# What a Binder Needs to Hold a Bacterial PaaI Family Thioesterase

The target is a bacterial PaaI family thioesterase.

Target sequence: MADVPGFAGIIIPWSAELDLVTISADDGLCSMRLPSRAALADHADGIAPGAVASLIDHVCGAAIMSRQMPISISTLNLKIDHIRPATPGSDVTAWGHCYRMTDAFAFVRVEVWDQDPSDVFATAQAVFSVKHRAAA

Starting binder: MKYWLYDMMNNKLIKVKDIKEALELAKKSKKNGTFLLVEEDDGEAYAAALIVKIDGKVTVKPAKEN

Structure prediction before any mutation:
Amino acid sequence: MADVPGFAGIIIPWSAELDLVTISADDGLCSMRLPSRAALADHADGIAPGAVASLIDHVCGAAIMSRQMPISISTLNLKIDHIRPATPGSDVTAWGHCYRMTDAFAFVRVEVWDQDPSDVFATAQAVFSVKHRAAA
Amino acid sequence: MKYWLYDMMNNKLIKVKDIKEALELAKKSKKNGTFLLVEEDDGEAYAAALIVKIDGKVTVKPAKEN
Repeated sequence: MADVPGFAGIIIPWSAELDLVTISADDGLCSMRLPSRAALADHADGIAPGAVASLIDHVCGAAIMSRQMPISISTLNLKIDHIRPATPGSDVTAWGHCYRMTDAFAFVRVEVWDQDPSDVFATAQAVFSVKHRAAA
Repeated sequence: MKYWLYDMMNNKLIKVKDIKEALELAKKSKKNGTFLLVEEDDGEAYAAALIVKIDGKVTVKPAKEN
């Protein structure tokens, strides 16, 4: 990682211990799952908030890229509303929708649940800067 | 031109010889995943394609001109 220059904004720098699973990534929509693992549970109440934030950021990036693949992206803001703690021992699923994309920006909404997608425990809204390949 | 495969599921960057090797590695993944083909030229790196592997099928969405 540190040996490859020019990757700012492409590589998400969070810990590799997440071990994410892609459920879907197409057409501006992305769903990923963060498996329940003891290494991620550093609080008695379940999964660490930082792990949820990293899952959200990965989902945002993949949703954007699945809508219109840019040559780079960079997070401008990410607002996470934490509704309740995650259920201990449960996998966590995030679903993101890149609902708008301009020449310079991408806009994403994310919902996060542990057991039932109708019982969301976190939501997020995000804005990314994007850079596209220049037209010839 | 140098090529890399970024494994988003494991946050790992793997040097590859070409696009064919990147696709072979993505297909060999044990679980469903999302990957980026990264091109590096003259010290600058850019995302070149999104690679998605779901249930043994690999799809590719290349970076498009706007």

Every structure described here is modelled and every verdict on binding is a computed prediction; nothing has been measured.

## Trp4Tyr/Met9Gln/Ala47Tyr

Q: The starting design is the first parent. What happens when position 4 on strand 1, position 9 in a loop and position 47 on strand 4 all change together?

A: The set is computed to be favorable, and it becomes the new parent. Tyr4 still packs against the target's Val4. Met9 rests on Leu20, Val21, Thr22 and Met32 of the target; Gln9 gives up much of that packing but adds side-chain hydrogen bonds to Thr22 and the backbone of Leu20. Ala47 touches only Ile71, whereas Tyr47 also reaches Ile10, Met65, Met69 and Ser72. The larger aromatic surface probably helps, though the three substitutions are not separated.

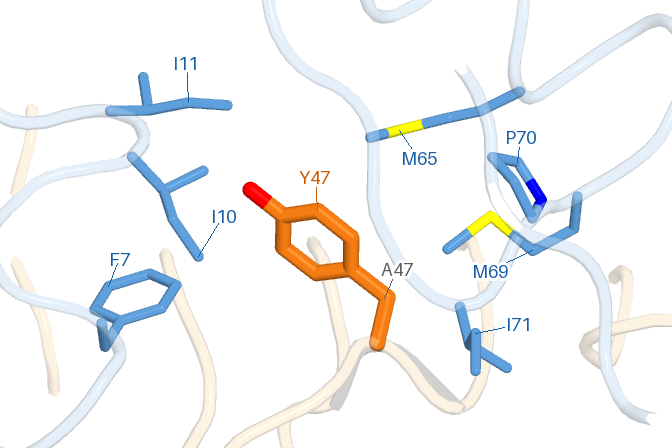
Ala47Tyr, with the old side chain in gray, the new one in orange and target residues including Ile10, Met65, Met69 and Ile71 in blue. These views use one predicted model apiece and draw its polar contacts as dashes; the text follows the consensus of the predictions, so the two can differ.

## Leu36Met/Ala45Phe

Q: Leu36 is on strand 3 and Ala45 on strand 4. How does the parent respond to a more flexible side chain at one and a much bulkier one at the other?

A: The predicted effect is strongly negative, so the parent stays. Met36 keeps Leu36's contact with the target's Met65 and adds Phe7 and Met69. Ala45 sits against Phe7, but Phe45 has no stable contact with the target. Nearby, Tyr47 loses Ile10 and Leu50 loses Met69. Phe45 may simply be too big for its spot, although the pair is tested only together.

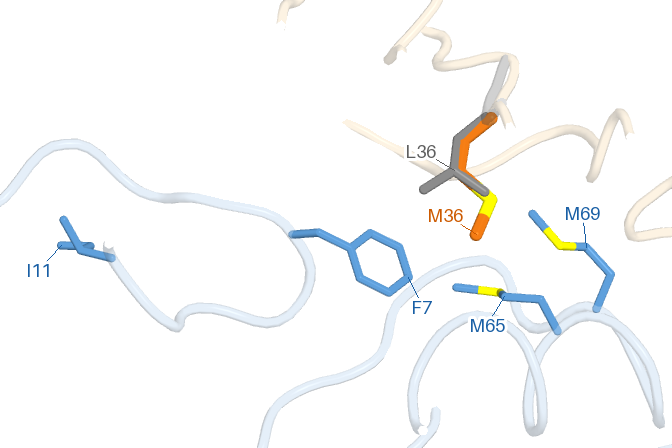
Leu36Met beside the target's Phe7, Ile11, Met65 and Met69.

## Gln9Glu/Lys61Arg

Q: Gln9 is in a loop and Lys61 on strand 5. What follows when the first gains a negative charge and the second keeps its positive one?

A: This design is computed to be highly unfavorable and is dropped. Glu9 still bonds to the target's Thr22 but loses both hydrogen bonds to Leu20. Arg61 holds its packing on Ser66 and gains a salt bridge with Asp26, which evidently does not compensate. A plausible reading is that this spot prefers a neutral polar side chain to a charged one.

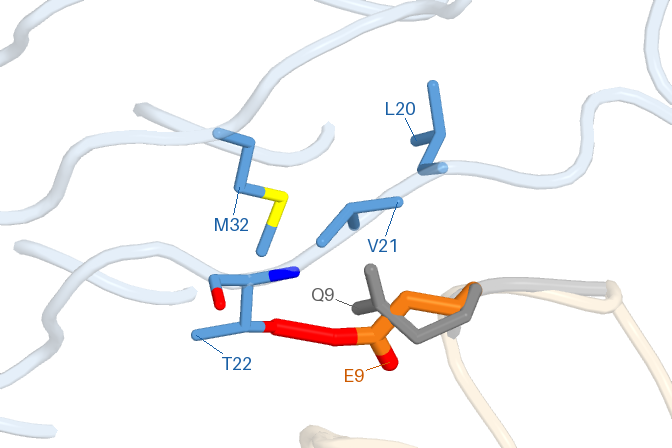
Gln9Glu near the target's Leu20, Val21, Thr22 and Met32.

## Leu36Lys/Leu50Ile

Q: Two leucines change, one on strand 3 and one on strand 4. Can the parent accept a lysine at 36 and a differently branched side chain at 50?

A: The predicted effect is strongly negative, and neither substitution is kept. In the parent, Leu36 packs against the target's Met65, and Leu50 against Met65, Ser66 and Met69. The model of the variant is too uncertain to give new contacts. Placing a charged lysine beside a greasy methionine is a likely problem, but Leu50Ile could contribute too.

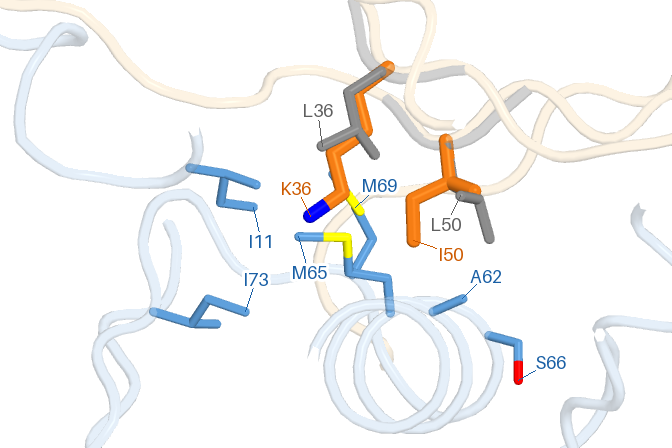
Leu36Lys and Leu50Ile, laid onto the earlier design's pose, near the target's Met65, Ser66 and Met69.

## Gly43Ser/Leu50Trp

Q: Gly43 lies in a loop and Leu50 on strand 4. Does a small polar group at one and a large aromatic at the other suit the parent?

A: The pair is computed to be highly unfavorable, and the parent stands. Trp50 keeps all of Leu50's target contacts and adds Ala25 and Ala62, while Ser43 loses Gly43's faint touch on Pro5 and Gly6. Elsewhere, Thr34 loses its hydrogen bonds to the target's Thr22, and Val52 comes away from Ala25. Perhaps the bulk of tryptophan disturbs its neighbors; more contact at one position is not enough here.

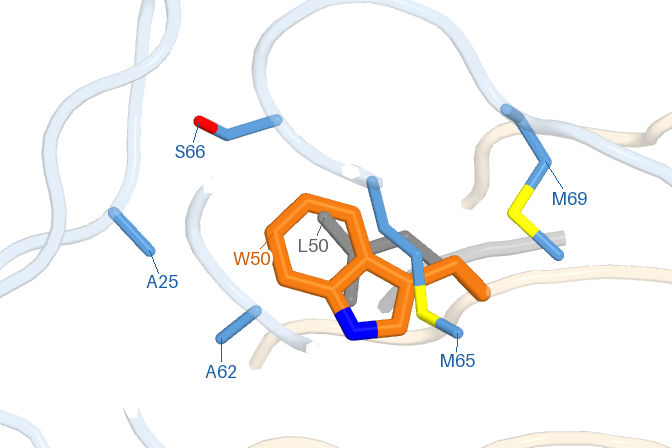
Leu50Trp against the target's Ala25, Ala62, Met65, Ser66 and Met69.

## Tyr6His/Asn32Gln

Q: Tyr6 is on strand 1 and Asn32 in a loop. What does a smaller ring at 6, with a longer amide at 32, do to the parent?

A: The predicted effect is strongly negative; both are discarded. His6 rests on the target's Ile11, which Tyr6 only grazes in the parent. Asn32 pairs backbone to backbone with Thr22, while Gln32 reaches that backbone with its side chain instead. Gln9 and Thr34 also lose hydrogen bonds to the target. The extra length of glutamine may be what upsets the backbone pairing, but His6 could share the blame.

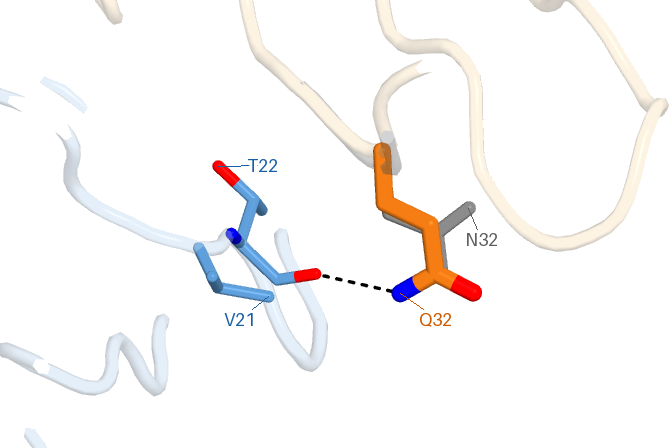
Asn32Gln beside the target's Val21 and Thr22.

## Asn32Glu/Ile54Lys

Q: Now Asn32, in its loop, becomes acidic and Ile54, on strand 4, becomes basic. Does the parent tolerate the two charges?

A: The design is computed to be highly unfavorable, and the parent is unchanged. Asn32 has its backbone pairing with the target's Thr22, and Ile54 lightly brushes the stretch from Thr22 to Ala25. No reliable pose emerges for the variant, so its new contacts are unknown. Swapping an oily isoleucine for a charged lysine is one probable cost.

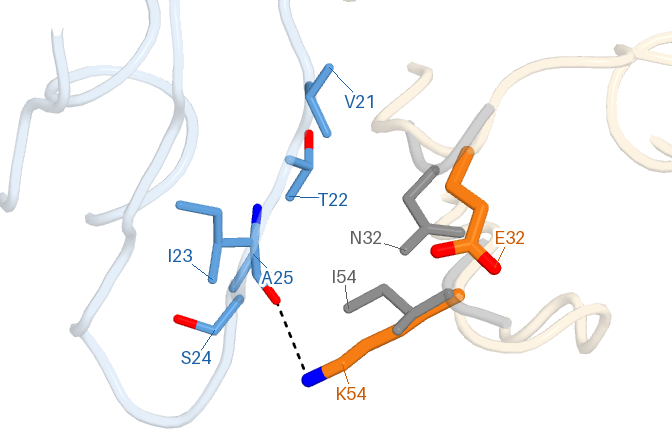
Asn32Glu and Ile54Lys near the target's strand residues Val21 to Ala25.

## Asn11Gly/Lys64Glu

Q: Asn11 is on strand 2 and Lys64 in a loop near the binder's end. What if the first loses its side chain and the second reverses its charge?

A: The predicted effect is strongly positive, and this design becomes the parent. Asn11 grazes the target from Ile11 to Trp14; Gly11 only brushes Ser15. Lys64 trades a backbone pairing with Met69 for slight contact between Glu64 and Met69, His132 and Arg133. A negative charge near Arg133 is likely welcome, but the contacts do not account for so large a gain, nor do they divide it between the two.

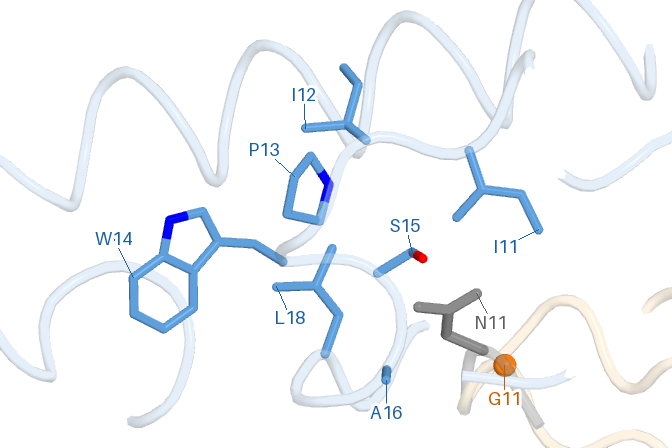
Asn11Gly near target residues Ile11 to Ala16 and Leu18.

## Asn10Leu/Ala63Leu

Q: Asn10 and Ala63 both sit in loops. What do two leucines do there?

A: They are computed to be highly unfavorable and are not carried forward. Leu10 makes only slight contact with the target, much like Asn10. Leu63 keeps Met69 and adds Pro70, Ile71 and Arg133, but loses the backbone hydrogen bond that Ala63 makes to Arg133. Leucine's size may force that loss, outweighing the extra packing.

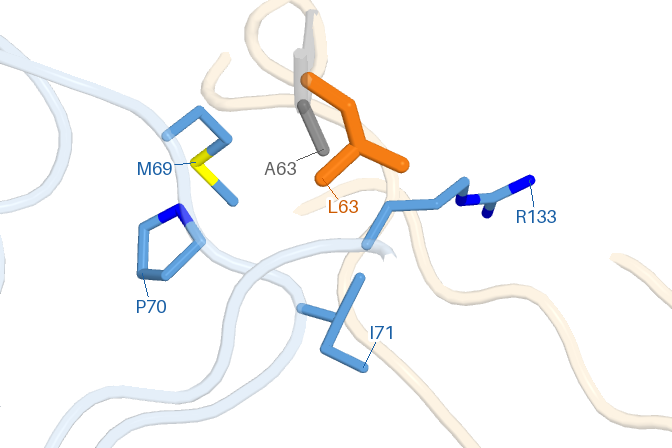
Ala63Leu among the target's Met69, Pro70, Ile71 and Arg133.

## Asn10Val/Tyr46Ala

Q: Asn10 is revisited, this time as valine, while Tyr46 on strand 4 is cut back to alanine. How does the parent fare?

A: The predicted effect is neutral, and the parent is retained. Val10 just brushes the target's Asp19 in place of Ser15 and Ala16. Tyr46 packs against Ile71, and Ala46 hardly reaches it. Either that aromatic contact is worth little, or Val10 offsets its loss; the pair cannot say which.

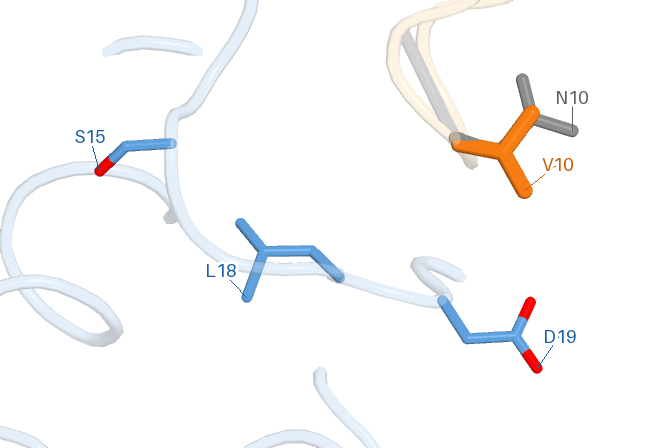
Asn10Val near the target's Ser15, Leu18 and Asp19.

## Thr34Leu/Ala48Glu/Ile54Thr

Q: Thr34 is on strand 3, Ala48 and Ile54 on strand 4. What comes of making the first oily, the second acidic and the third polar?

A: The trio is computed to be unfavorable, by a plain rather than a large margin, and the parent remains. Thr34 hydrogen-bonds to the target's Thr22; Leu34 packs there and on Ala25 but cannot form the side-chain bond. Glu48 gains a salt bridge with Arg133, while Thr54 loses Ile54's packing on Thr22. The lost polar match at 34 probably matters, though it is not isolated.

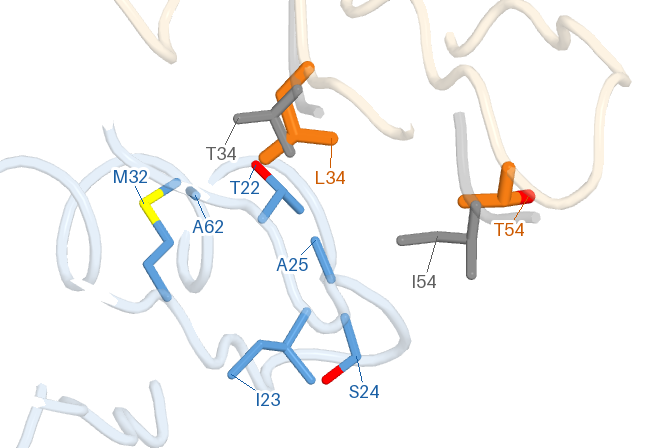
Thr34Leu and Ile54Thr near the target's Thr22, Ile23, Ala25 and Met32.

## Glu39Gln/Ile54Phe

Q: Glu39 on strand 3 loses its charge, and Ile54 on strand 4 becomes aromatic. What is the effect on the parent?

A: The predicted effect is strongly negative, so neither is adopted. Glu39 forms a salt bridge with the target's Arg133; Gln39 makes no lasting contact. Phe54 moves its packing from Thr22 to Ile23. Losing the opposite charge facing Arg133 is the more obvious cost, but Phe54 may add to it.

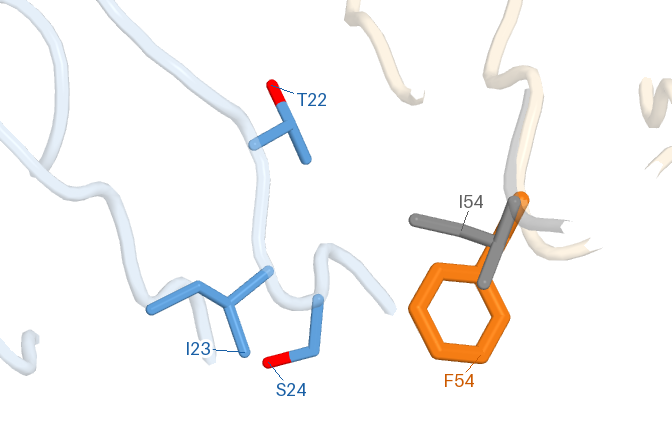
Ile54Phe beside the target's Thr22, Ile23 and Ser24.

## Leu36Met/Asn66Phe

Q: Leu36Met returns on strand 3, now with a phenylalanine at the binder's last residue, Asn66. Does the parent benefit?

A: The pair is computed to be favorable and gives the new parent. Met36 packs against the target's Met65 and Met69, where Leu36 has only Met65. Asn66 bonds to Asp103 and rests on His132; Phe66 gives up the bond but covers Met101, Thr102, Asp103 and His132. The broad aromatic face likely helps, though Met36 may share the credit.

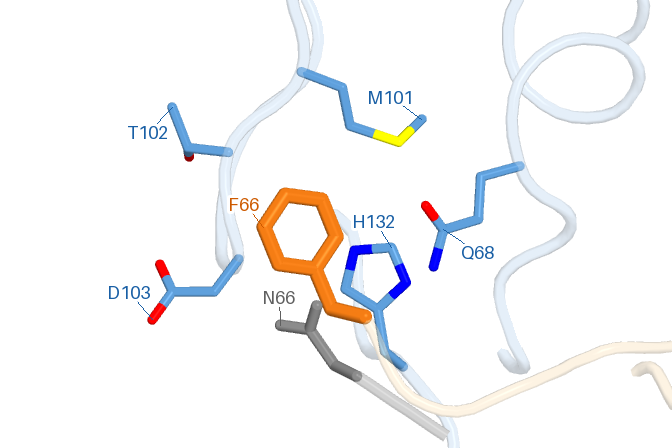
Asn66Phe over the target's Met101, Thr102, Asp103 and His132.

## Glu64Phe/Glu65Ile

Q: Two neighboring loop glutamates, 64 and 65, become hydrophobic. How does the parent take it?

A: The design is computed to be highly unfavorable and is set aside. Phe64 packs against the target's Gln68 and pairs through its backbone with Met69 and Arg133. Ile65 loses Glu65's backbone bond to Gln68, and Phe66 lets go of Met101 and Thr102. Removing two negative charges near Arg133 is a reasonable suspect.

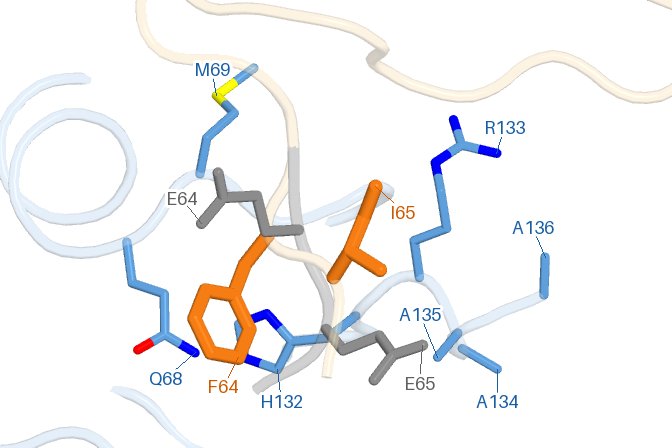
Glu64Phe and Glu65Ile near the target's Gln68, Met69, Arg133 and Ala135.

## Asn32Ser/Val38Ala

Q: Asn32, in its loop, and Val38, on strand 3, both shrink. Can the parent spare the lost atoms?

A: The predicted effect is strongly negative, and the parent holds. Ser32 preserves the backbone pairing with the target's Thr22, so that contact does not explain the result. Ala38 keeps Phe7 but loses Ile10, as expected of a smaller side chain. Tyr6 also loses its bond to the backbone of Ile12.

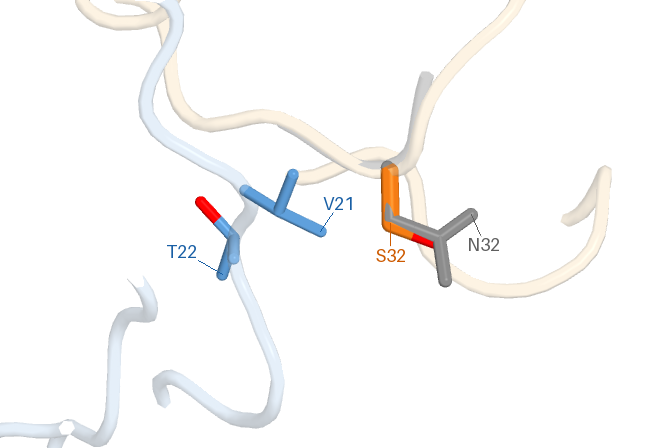
Asn32Ser beside the target's Val21 and Thr22.

## Gly43Thr/Tyr47Ala

Q: Gly43 in its loop gains a branched side chain, and Tyr47 on strand 4 is trimmed to alanine. What becomes of the parent?

A: The pair is computed to be highly unfavorable and is rejected. Tyr47 bonds to the backbone of the target's Ile10 and packs against Ile10, Met65, Met69, Ile71, Ser72 and Ile73. Ala47 keeps only Ile71, through packing and backbone pairing. Losing that much aromatic surface is the likeliest cause, with Thr43 a possible contributor.

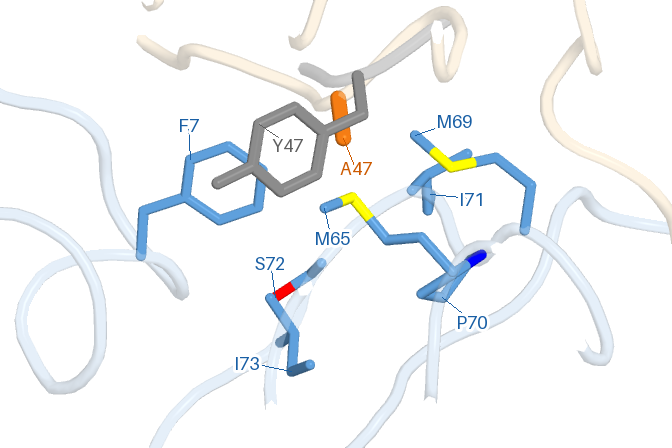
Tyr47Ala among the target's Met65, Met69, Ile71, Ser72 and Ile73.

## Glu40Val/Tyr46Leu

Q: Glu40 is on strand 3 and Tyr46 on strand 4. What if both become aliphatic?

A: The predicted effect is strongly negative, and the parent is kept. Glu40 packs against the target's Phe7, a contact Val40 fails to hold, perhaps because it is shorter. Leu46 still rests on Ile71. Since Tyr46Ala is neutral in its own pairing, suspicion leans toward position 40, without proof.

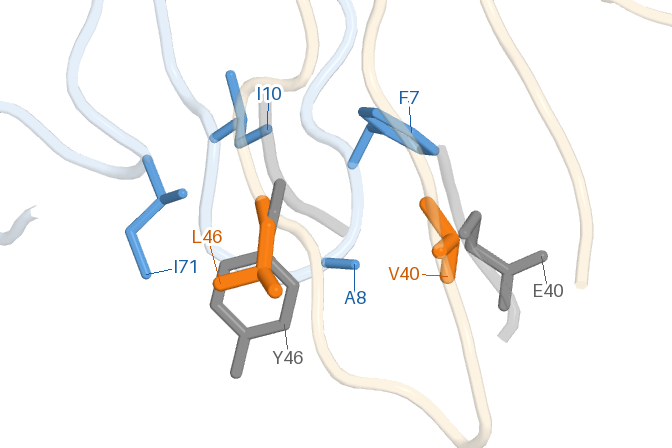
Glu40Val and Tyr46Leu near the target's Phe7, Ala8, Ile10 and Ile71.

## Asn10Ser/Glu65Asp

Q: Two conservative loop changes: Asn10 to serine and Glu65 to aspartate. Does the parent notice?

A: The design is computed to be highly unfavorable and goes no further. Ser10 loses Asn10's light touch on the target. Asp65 keeps the backbone bond to Gln68 and the packing on Ala135 but drops Ala134, plausibly because it is shorter. These local losses look too small to explain the size of the drop.

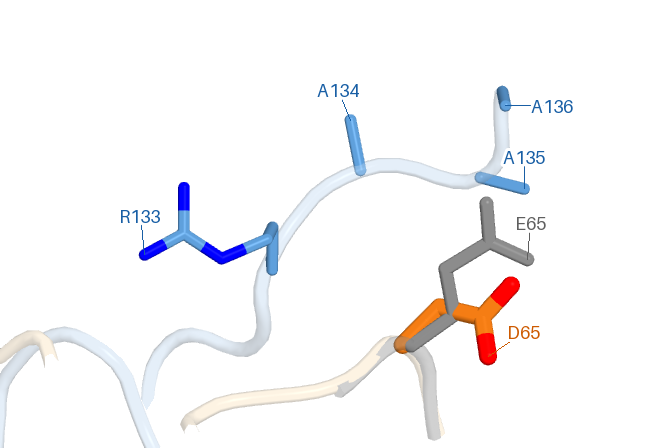
Glu65Asp near the target's Arg133, Ala134, Ala135 and Ala136.

## Glu39Asp/Ala63Lys

Q: Glu39 on strand 3 keeps its charge but shortens, while Ala63 in its loop becomes a long, basic lysine. What does the parent make of that?

A: The predicted effect is strongly negative, and the parent stays in place. Asp39 loses the salt bridge to the target's Arg133, probably for want of length. Lys63 loses both the packing on Met69 and the backbone bond to Arg133; a positive charge near that arginine is unlikely to help.

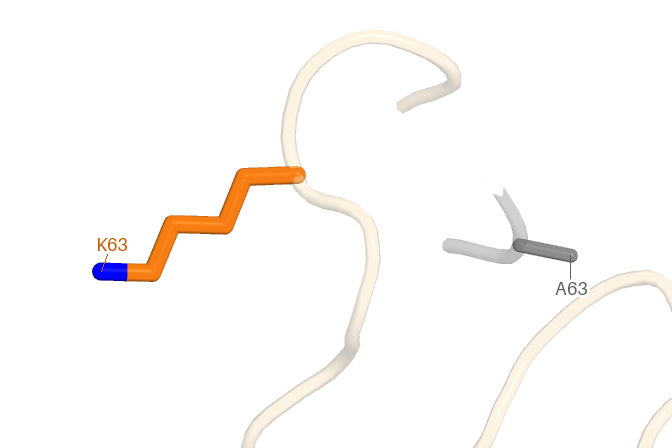
Ala63Lys, with the old binder laid onto the new pose and no target residue close enough to be drawn.

## The best design

The overall best is the Leu36Met/Asn66Phe design, which also carries Trp4Tyr, Met9Gln, Ala47Tyr, Asn11Gly and Lys64Glu. Its predicted improvement over the starting design is large.

Final binder: MKYYLYDMQNGKLIKVKDIKEALELAKKSKKNGTFMLVEEDDGEAYYAALIVKIDGKVTVKPAEEF

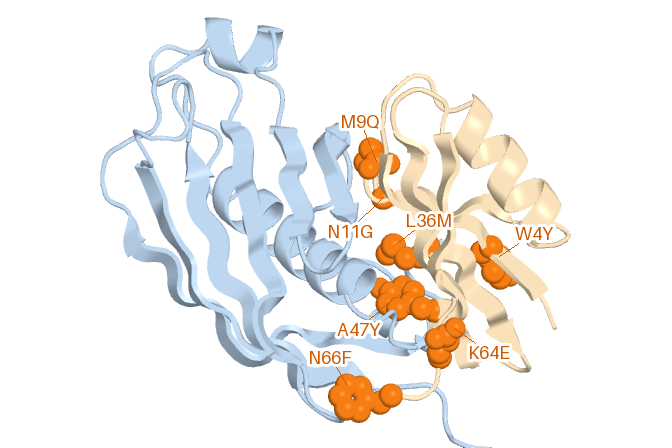
The whole final complex, with the target in pale blue, the binder in pale orange and the side chains that differ from the start as orange spheres.

## What this target wants from a binder

The predictions favor a broad aromatic at position 47, set against the target's Ile10, Met65, Met69 and Ile71, and another at 66, over Met101 to Asp103 and His132. Between them, the methionine patch seems to want medium-sized hydrophobics: leucine at 50, and methionine at 36, though the latter does well in one pairing and badly in another. Valine at 38 and isoleucine at 54 are also best left alone.

Along the target's Asp19 to Thr22 edge, the predictions favor polar, uncharged side chains: glutamine at 9, asparagine at 32 and threonine at 34. Every replacement tried at 32 falls in an unfavorable design, even one that keeps its backbone pairing.

Near Arg133, negative charge is the safer choice. Glutamate at 39 is matched by neither glutamine nor aspartate, and glutamates at 64 and 65 appear worth keeping. Alanine at 63 should stay small.

What to avoid, then, is lysine against the methionines, extra bulk at 45, 50 or 63, and trimming at 47. Positions 10 and 46 may be more forgiving, but only in one combination. Nearly all these substitutions were tested in company, so each lesson is a lean, not a rule.